# Shaping a nanobody against a MoaD/ThiS family protein

A proline sits in a helical stretch on the surface of our target, offering a small nonpolar ring and no backbone NH. Around it lies a site made of helices and an acidic loop. The target is a MoaD/ThiS family protein from Euzebya, and the binder is a nanobody of 115 residues.

Here is the target: MASTTVRLPGVLRPAIGGVREVSVNGTTVREAVEDLCRQHPTLTVRLFDEDGHLRRHVLCVHNGATTRLDDELALADGDELAILPAVSGG

And here is our starting design: EVQLVESGGGLVQTGDSLRLSCAASGSLSDDSSMAWFRQAPGKQRELVARVDYDGNAYYADFAKVRFTISRDTAKQTVYLQMSSLRPEDTAVYYCAVLEPLRQYWGQGTQVTVSS

The two are predicted to dock like this:
């Protein structure tokens, strides 16, 4: 079980009361995102489609590399996690 | 598979109260939240209130004073008591069950508040 902080984009912050980062726990990156959504259930709607897949316009970035959360990426203390919009801001 | 059925919507006057109900069929996990969202014409769907499995509630700012959410876990039912209704509360109200990686939605119930 590792602990890290997930950084959230500005477009999602109103849905969770303006919080910019959320502390999460997990043994994998997917478990950390699951913990994020357990703490903030409205993020499930914003991040995942009704089939449970990460939405195409959402990126999860782990240590600088994107993931679709369908792999078993190990999470270590001090890892960097971020959620970013995939839609070009341009 | 979880299915949700809302009830209690209707046409009311400014200042009236309404109580919405939503029953879930199927199994809910113990990390599920039940929630009400609403969507007015031309606007994005927005959270009204949610309640976790343990009964802790969270409200959008516009709902904090006038609305109360409650959950009967044994009946798998969520309620929204709406008081002091205003025309701007007019919307389709949707019940949702939110699990960490899954979401389930009802068909919606119309609430219309006339002047």
């Amino acid at each position: 079980m590792a602990s890290t902080t997930v950084r959230l984009p500005g477009v999602l912050r109103p849905a969770i009361g303006g919080v910019r980062e959320v502390s999460v726990n997990g043994t994998t990156v997917r478990e950390a995102v699951e913990d994020l959504c357990r703490q903030h259930p409205t993020l499930t709607v914003r991040l995942f489609d009704e089939d449970g897949h990460l939405r195409r316009h959402v990126l999860c970035v782990h240590n600088g590399a994107t993931t679709r959360l369908d792999d078993e990426l190990a999470l270590a203390d001090g890892d960097e996690l971020a959620i970013l919009p995939a839609v070009s801001g341009g | 598979e979880v299915q949700l059925v809302e009830s209690g919507g209707g046409l009311v006057q400014t200042g009236d109260s309404l109580r919405l109900s939503c029953a879930a069929s199927g199994s809910l996990s113990d990390d599920s939240s039940m929630a009400w969202f609403r969507q007015a014409p031309g606007k994005q769907r927005e959270l009204v209130a949610r309640v976790d499995y343990d009964g802790n509630a969270y409200y959008a700012d516009f709902a904090k004073v006038r609305f109360t959410i409650s959950r009967d876990t044994a009946k798998q039912t969520v309620y929204l008591q709406m008081s002091s209704l205003r025309p701007e509360d007019t919307a389709v109200y949707y019940c949702a069950v939110l699990e960490p990686l899954r979401q389930y939605w009802g068909q919606g119930t119309q609430v219309t508040v006339s002047s």

Every structure and every shift in binding you will meet is a computed prediction, unconfirmed by measurement. Residues are numbered sequentially along each chain, without an antibody numbering scheme.

That proline is the target's Pro41, and at the start the binder surrounds it with Ser33, Arg50 and Leu98. The binder's CDR3 reaches on toward the target's Thr44 and Phe48. Each round tests a substitution against the incumbent, our best design so far.

## Glycine in place of Ser33

The variant with glycine in place of Ser33 is predicted to bind the target far worse. This CDR1 serine rests against the target's Pro41, and with glycine no reliable complex emerges. Removing the side chain may leave a gap and loosen the backbone.

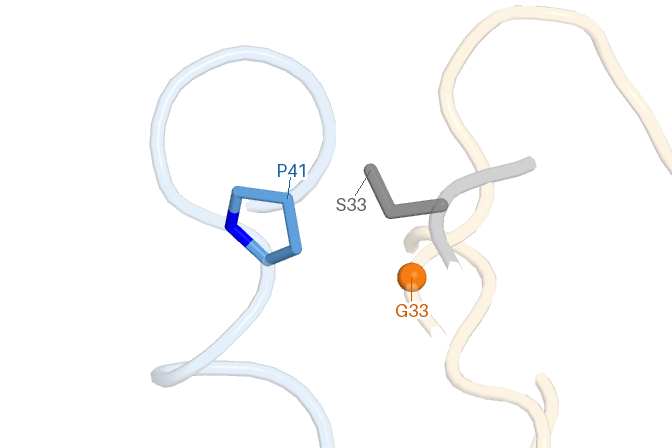
Glycine in place of Ser33 near the target's Pro41, with the old side chain gray, the new orange and target residues blue, as in every close-up. Only one of the repeated predictions is pictured each time, with dashes for its possible hydrogen bonds; the text follows the consensus of the predictions, so the two can differ.

## Serine in place of Pro100

Relative to the incumbent, serine in place of Pro100 seems to strongly disfavor complex formation in our model. This CDR3 proline lies against the target's Glu34, Cys37 and Arg38, and makes a backbone hydrogen bond to Thr44. The variant finds no convincing placement, perhaps because the ring supplies both contact surface and stiffness.

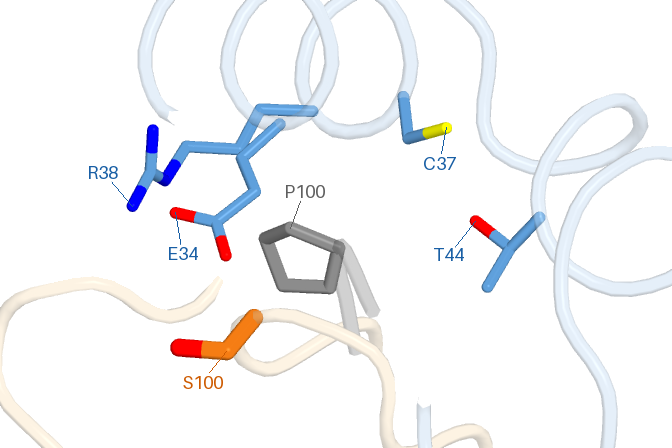
Serine in place of Pro100, with the target's Glu34, Cys37, Arg38 and Thr44.

## Aspartate in place of Ser33

Once we put aspartate in place of Ser33, the predicted interaction is severely undermined. The serine's contact with the target's Pro41 gives way to an uncertain complex. A proline ring offers a carboxylate no partner, and with glycine also failing, I infer that this spot suits a small, neutral side chain.

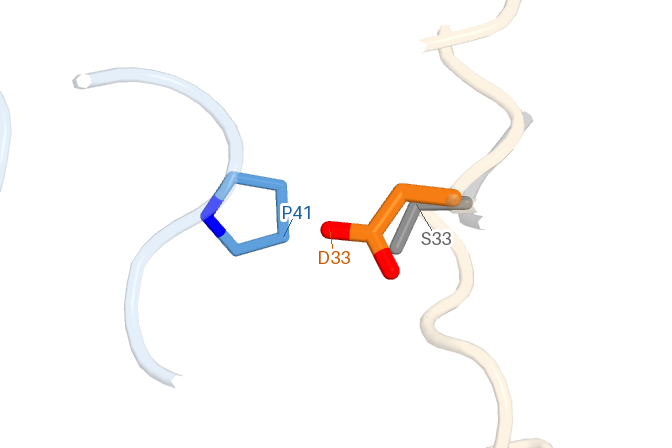
Aspartate in place of Ser33, laid onto the earlier pose beside the target's Pro41.

## Threonine in place of Gln103

For threonine in place of Gln103, predicted binding is much lower. The CDR3 glutamine hydrogen-bonds to the target's backbone at Thr44 and Phe48 and leans on Glu50. Threonine branches close to the backbone and may fit awkwardly, but without a dependable structure we cannot pin down the cause.

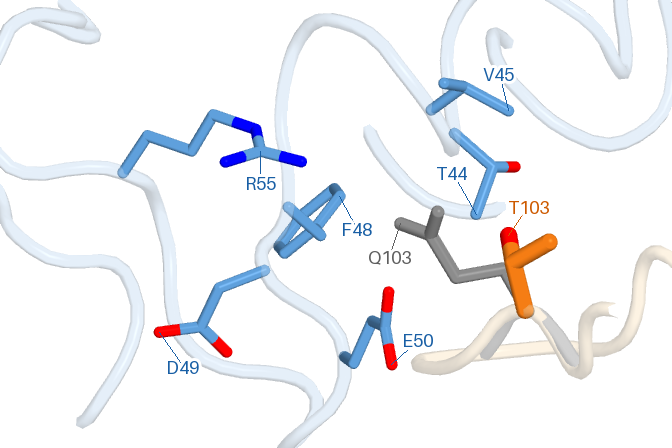
Threonine in place of Gln103, laid onto the earlier pose near the target's Thr44, Phe48 and Glu50.

## Threonine in place of Asn56

Threonine in place of Asn56 is predicted to be about neutral for binding. Neither side chain at this CDR2 position keeps a lasting contact with the target, which presumably explains the indifference. We keep asparagine.

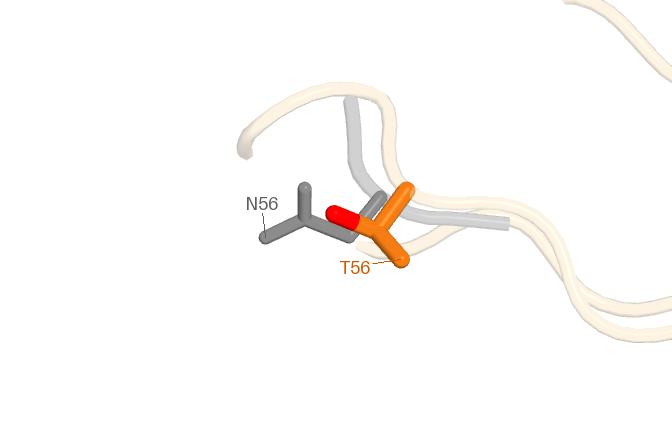
Threonine in place of Asn56, with no target residue close enough to draw.

## Asparagine in place of Leu98

Our model estimates that asparagine in place of Leu98 greatly diminishes binding. This CDR3 leucine covers the target's Pro41 and Val45, both nonpolar, and the variant has no trustworthy binding mode. Asparagine is similar in size, so the likely cost is burying an amide where it finds no hydrogen-bond partners.

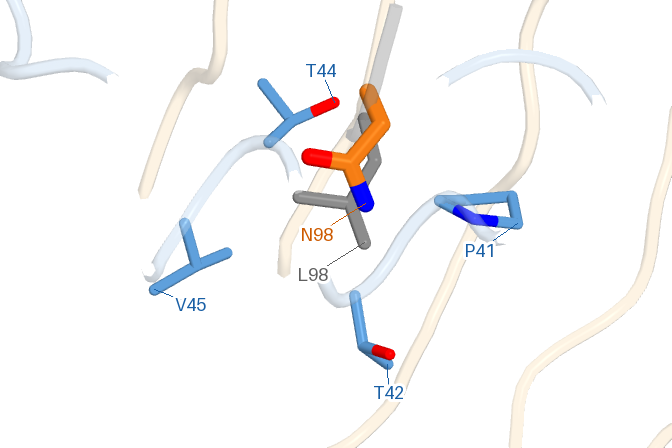
Asparagine in place of Leu98, laid onto the earlier pose by the target's Pro41, Thr42, Thr44 and Val45.

## Serine in place of Arg50

The variant with serine in place of Arg50 is expected to bind far more weakly. Notice that this CDR2 arginine lies against the target's Pro41 without forming a salt bridge. Serine leaves the complex unresolved, possibly because it is too short to reach the ring.

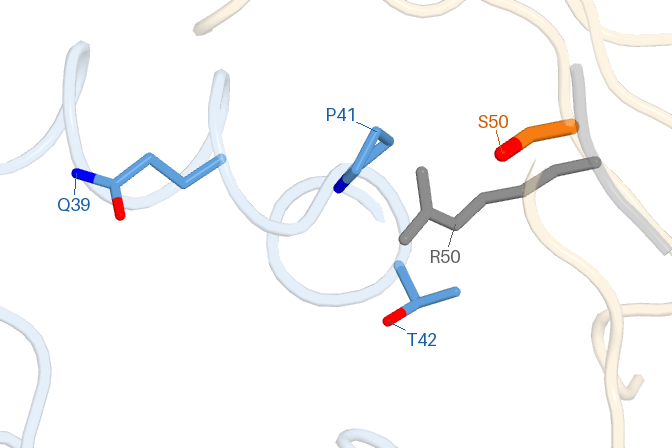
Serine in place of Arg50, with the target's Gln39, Pro41 and Thr42.

## Arginine in place of Leu98

Compared with the incumbent, arginine in place of Leu98 is predicted to work heavily against complex formation. Where leucine meets the target's Pro41 and Val45, arginine yields no credible arrangement. A long, charged side chain presumably suits this nonpolar patch no better than an amide does.

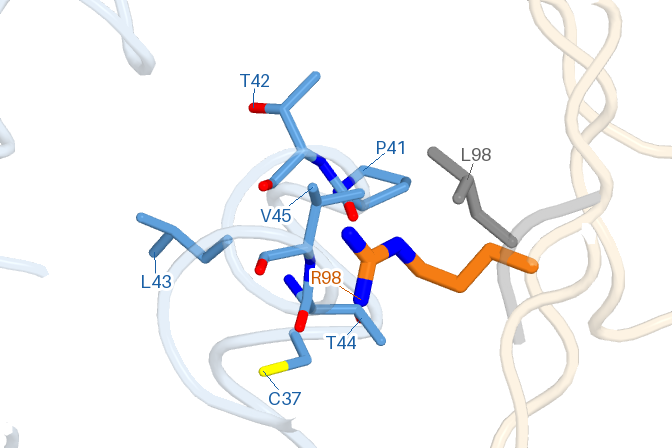
Arginine in place of Leu98, laid onto the earlier pose near the target's Pro41, Val45 and their neighbors.

## Tryptophan in place of Leu98

With tryptophan in place of Leu98, the modelled interaction is badly undermined. No secure fit replaces leucine's contacts with the target's Pro41 and Val45. So hydrophobicity alone appears insufficient: the three replacements together suggest a space that needs something both nonpolar and modest in size.

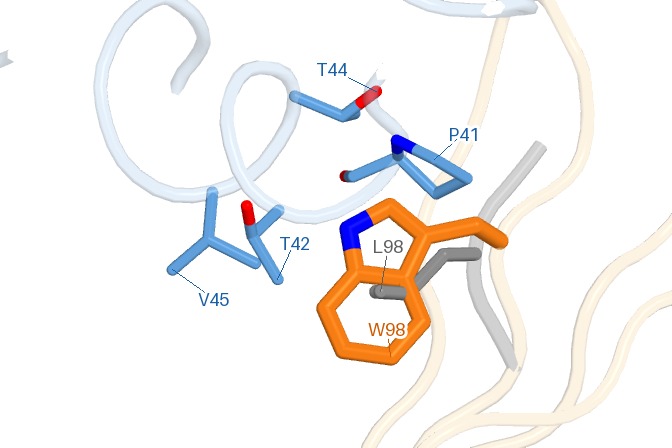
Tryptophan in place of Leu98, laid onto the earlier pose by the target's Pro41, Thr42, Thr44 and Val45.

## Tryptophan in place of Arg102

For tryptophan in place of Arg102, expected binding is far lower. This CDR3 arginine only grazes the target's Thr44, yet the variant cannot be placed with any certainty. So light a contact does not explain the result. Ten rounds in, the starting design is still the incumbent.

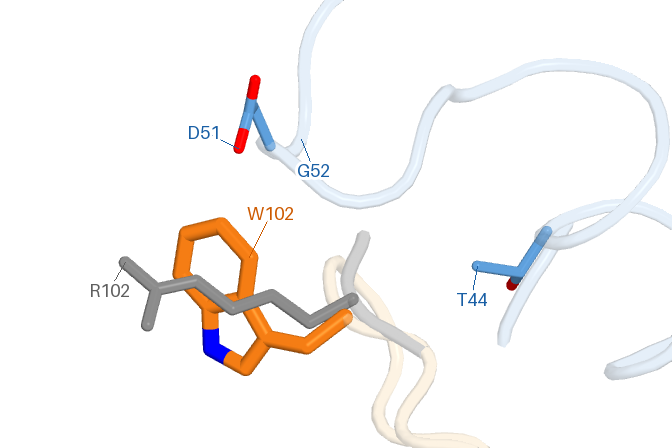
Tryptophan in place of Arg102, laid onto the earlier pose near the target's Thr44, Asp51 and Gly52.

## Alanine in place of Gln103

Alanine in place of Gln103 is predicted to be favorable for binding, and this variant becomes the incumbent. The glutamine's hydrogen bonds disappear, and alanine just brushes the target's Thr44, Val45 and Glu50.

Now look next door. The binder's Arg102 gains a hydrogen bond to the backbone of the target's Glu50 and settles against Asp51 and Gly52. Meanwhile, the binder's Leu47 lets go of the target's Thr42, and Leu98 lets go of Val45. My reading is that a compact residue lets CDR3 reseat against the acidic loop. Since alanine does without the glutamine's hydrogen bonds, threonine's trouble more likely lies in its branched, polar side chain.

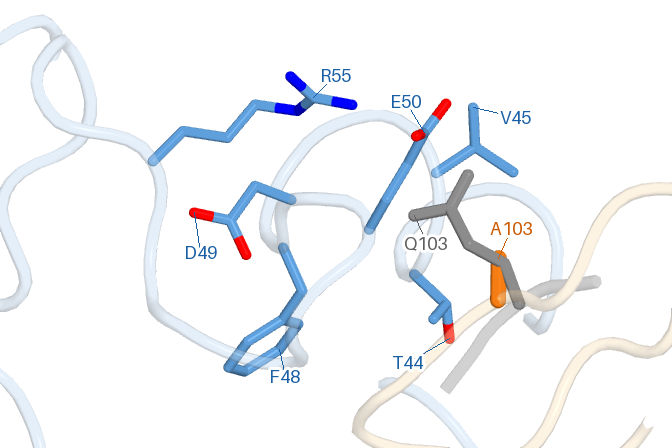
Alanine in place of Gln103, with target residues including Thr44, Val45, Phe48 and Glu50.

## Lysine in place of Leu101

Our model estimates that lysine in place of Leu101 sharply reduces binding. In the incumbent, this CDR3 leucine nestles among the target's Arg30, Val33, Glu34 and Phe48. Lysine might in principle pair with Glu34, but no reliable complex forms. The pocket probably favors hydrocarbon over charge.

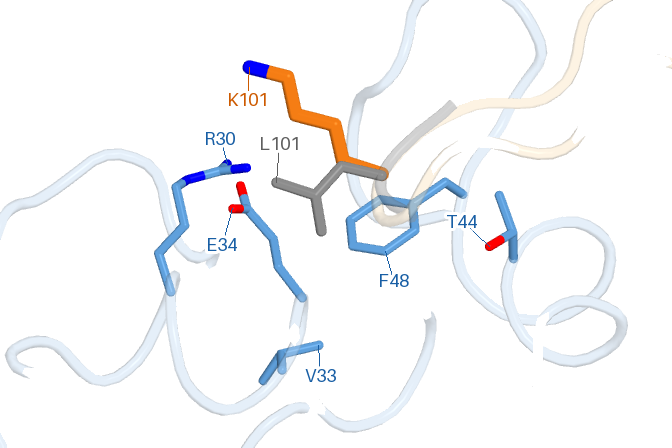
Lysine in place of Leu101, with the target's Arg30, Val33, Glu34, Thr44 and Phe48.

## Phenylalanine in place of Leu101

The variant with phenylalanine in place of Leu101 is predicted to bind worse. The ring touches the same target residues as leucine, and the binder's Leu47 regains the target's Thr42. However, the binder's Pro100 loses the target's Cys37 and Arg38. The larger side chain may fill the pocket at the price of displacing its neighbor, so leucine stays.

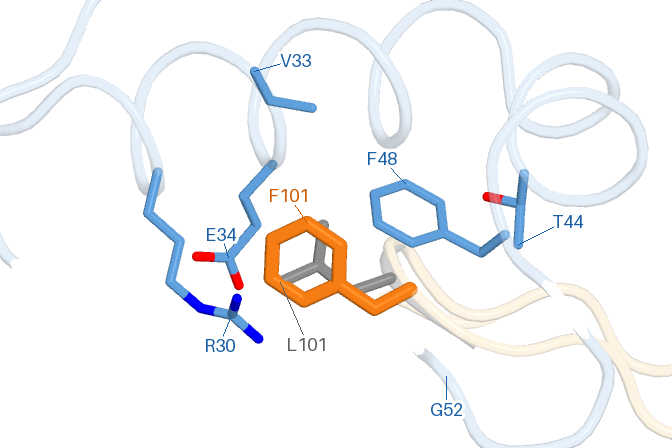
Phenylalanine in place of Leu101, with target residues including Arg30, Val33, Glu34 and Phe48.

## Proline in place of Ala103

Relative to the incumbent, proline in place of Ala103 seems to favor complex formation in our model, and we carry it forward. Where alanine makes only glancing contact, proline sits against the target's Thr44, Phe48 and Asp49. The target's Val45 also recovers the binder's Leu98 and gains the framework residue Phe37. The ring plausibly adds nonpolar surface while staying compact, and it may steady the loop.

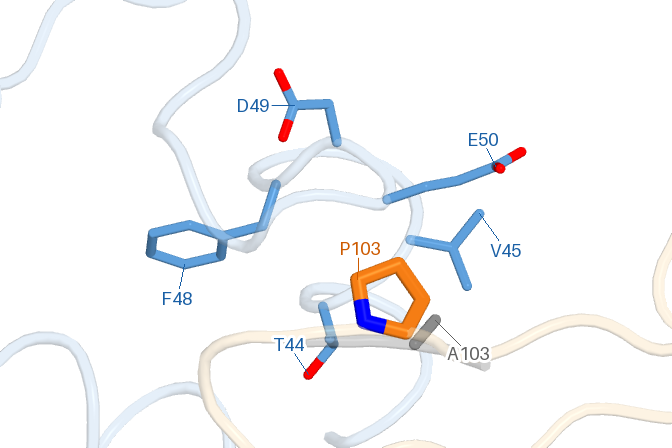
Proline in place of Ala103, with the target's Thr44, Val45, Phe48, Asp49 and Glu50.

## Alanine in place of Asp31

Once we put alanine in place of Asp31, the predicted interaction is preserved at about the incumbent's level. The CDR1 aspartate forms a salt bridge with the target's Arg38, whereas alanine merely touches that arginine. The ion pair apparently adds little, perhaps because water competes for both charges. The incumbent keeps aspartate.

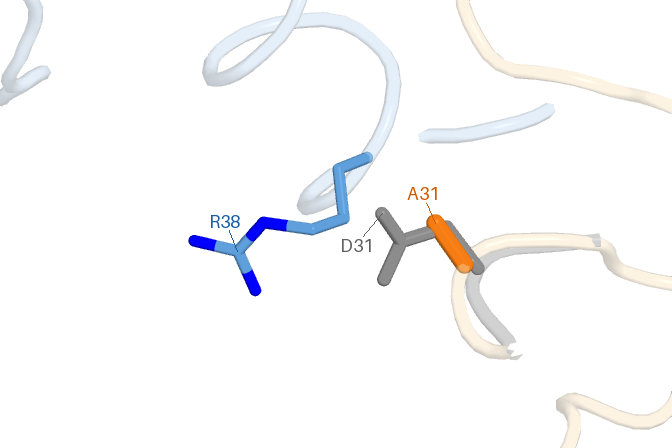
Alanine in place of Asp31, beside the target's Arg38.

## Glycine in place of Leu101

For glycine in place of Leu101, computed binding is much lower. Leucine's contacts in the pocket vanish, leaving a backbone hydrogen bond to the target's Arg30. The binder's Arg50 gains a hydrogen bond to the target's Thr42, and Pro103 reaches Val45, but Leu98 loses Val45 and Pro100 loses its bond to Thr44. The new contacts seem poor compensation for an empty pocket and a looser loop.

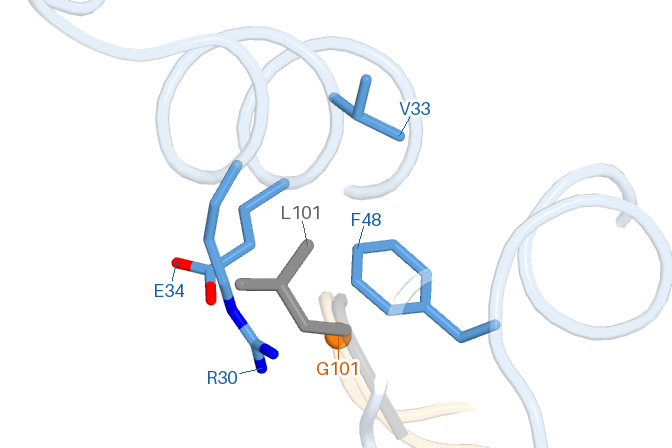
Glycine in place of Leu101, with the target's Arg30, Val33, Glu34 and Phe48.

## What this target wants from a binder

The best design differs from the start only by proline in place of Gln103, reached by way of alanine. It is predicted to bind far better, through a confidently modelled interface.

Here is its sequence: EVQLVESGGGLVQTGDSLRLSCAASGSLSDDSSMAWFRQAPGKQRELVARVDYDGNAYYADFAKVRFTISRDTAKQTVYLQMSSLRPEDTAVYYCAVLEPLRPYWGQGTQVTVSS

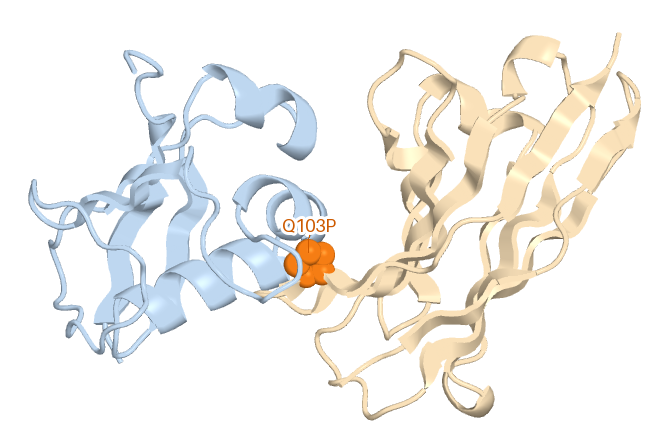
The final complex, with the target pale blue, the binder pale orange and the changed side chain as orange spheres.

The predictions favor a closely fitted, largely nonpolar CDR3. They favor leucine at binder position 98, over the target's Pro41 and Val45, and again at 101, beside the target's Val33 and Phe48. They favor proline at 100, against the target's helix, and a compact, nonpolar residue at 103, with proline the best tried.

Around that core, the binder's small Ser33 and long Arg50 flank the target's Pro41, while Arg102 engages the acidic loop. Backbone hydrogen bonds from the binder's Glu99 and Pro100 to the target's Thr44, and framework contacts from Phe37 and Trp105 to Val45, complete the modelled interface, though their individual worth is untested. Binder positions 31 and 56 tolerate the substitutions tried.

The predictions argue against charge or aromatic bulk at either leucine, an amide at 98, aspartate at 33, tryptophan at 102 and threonine at 103. They also argue against trimming away the side chains at 33, 50, 100 and 101. On this surface, shape appears to count for more than an added hydrogen bond or salt bridge.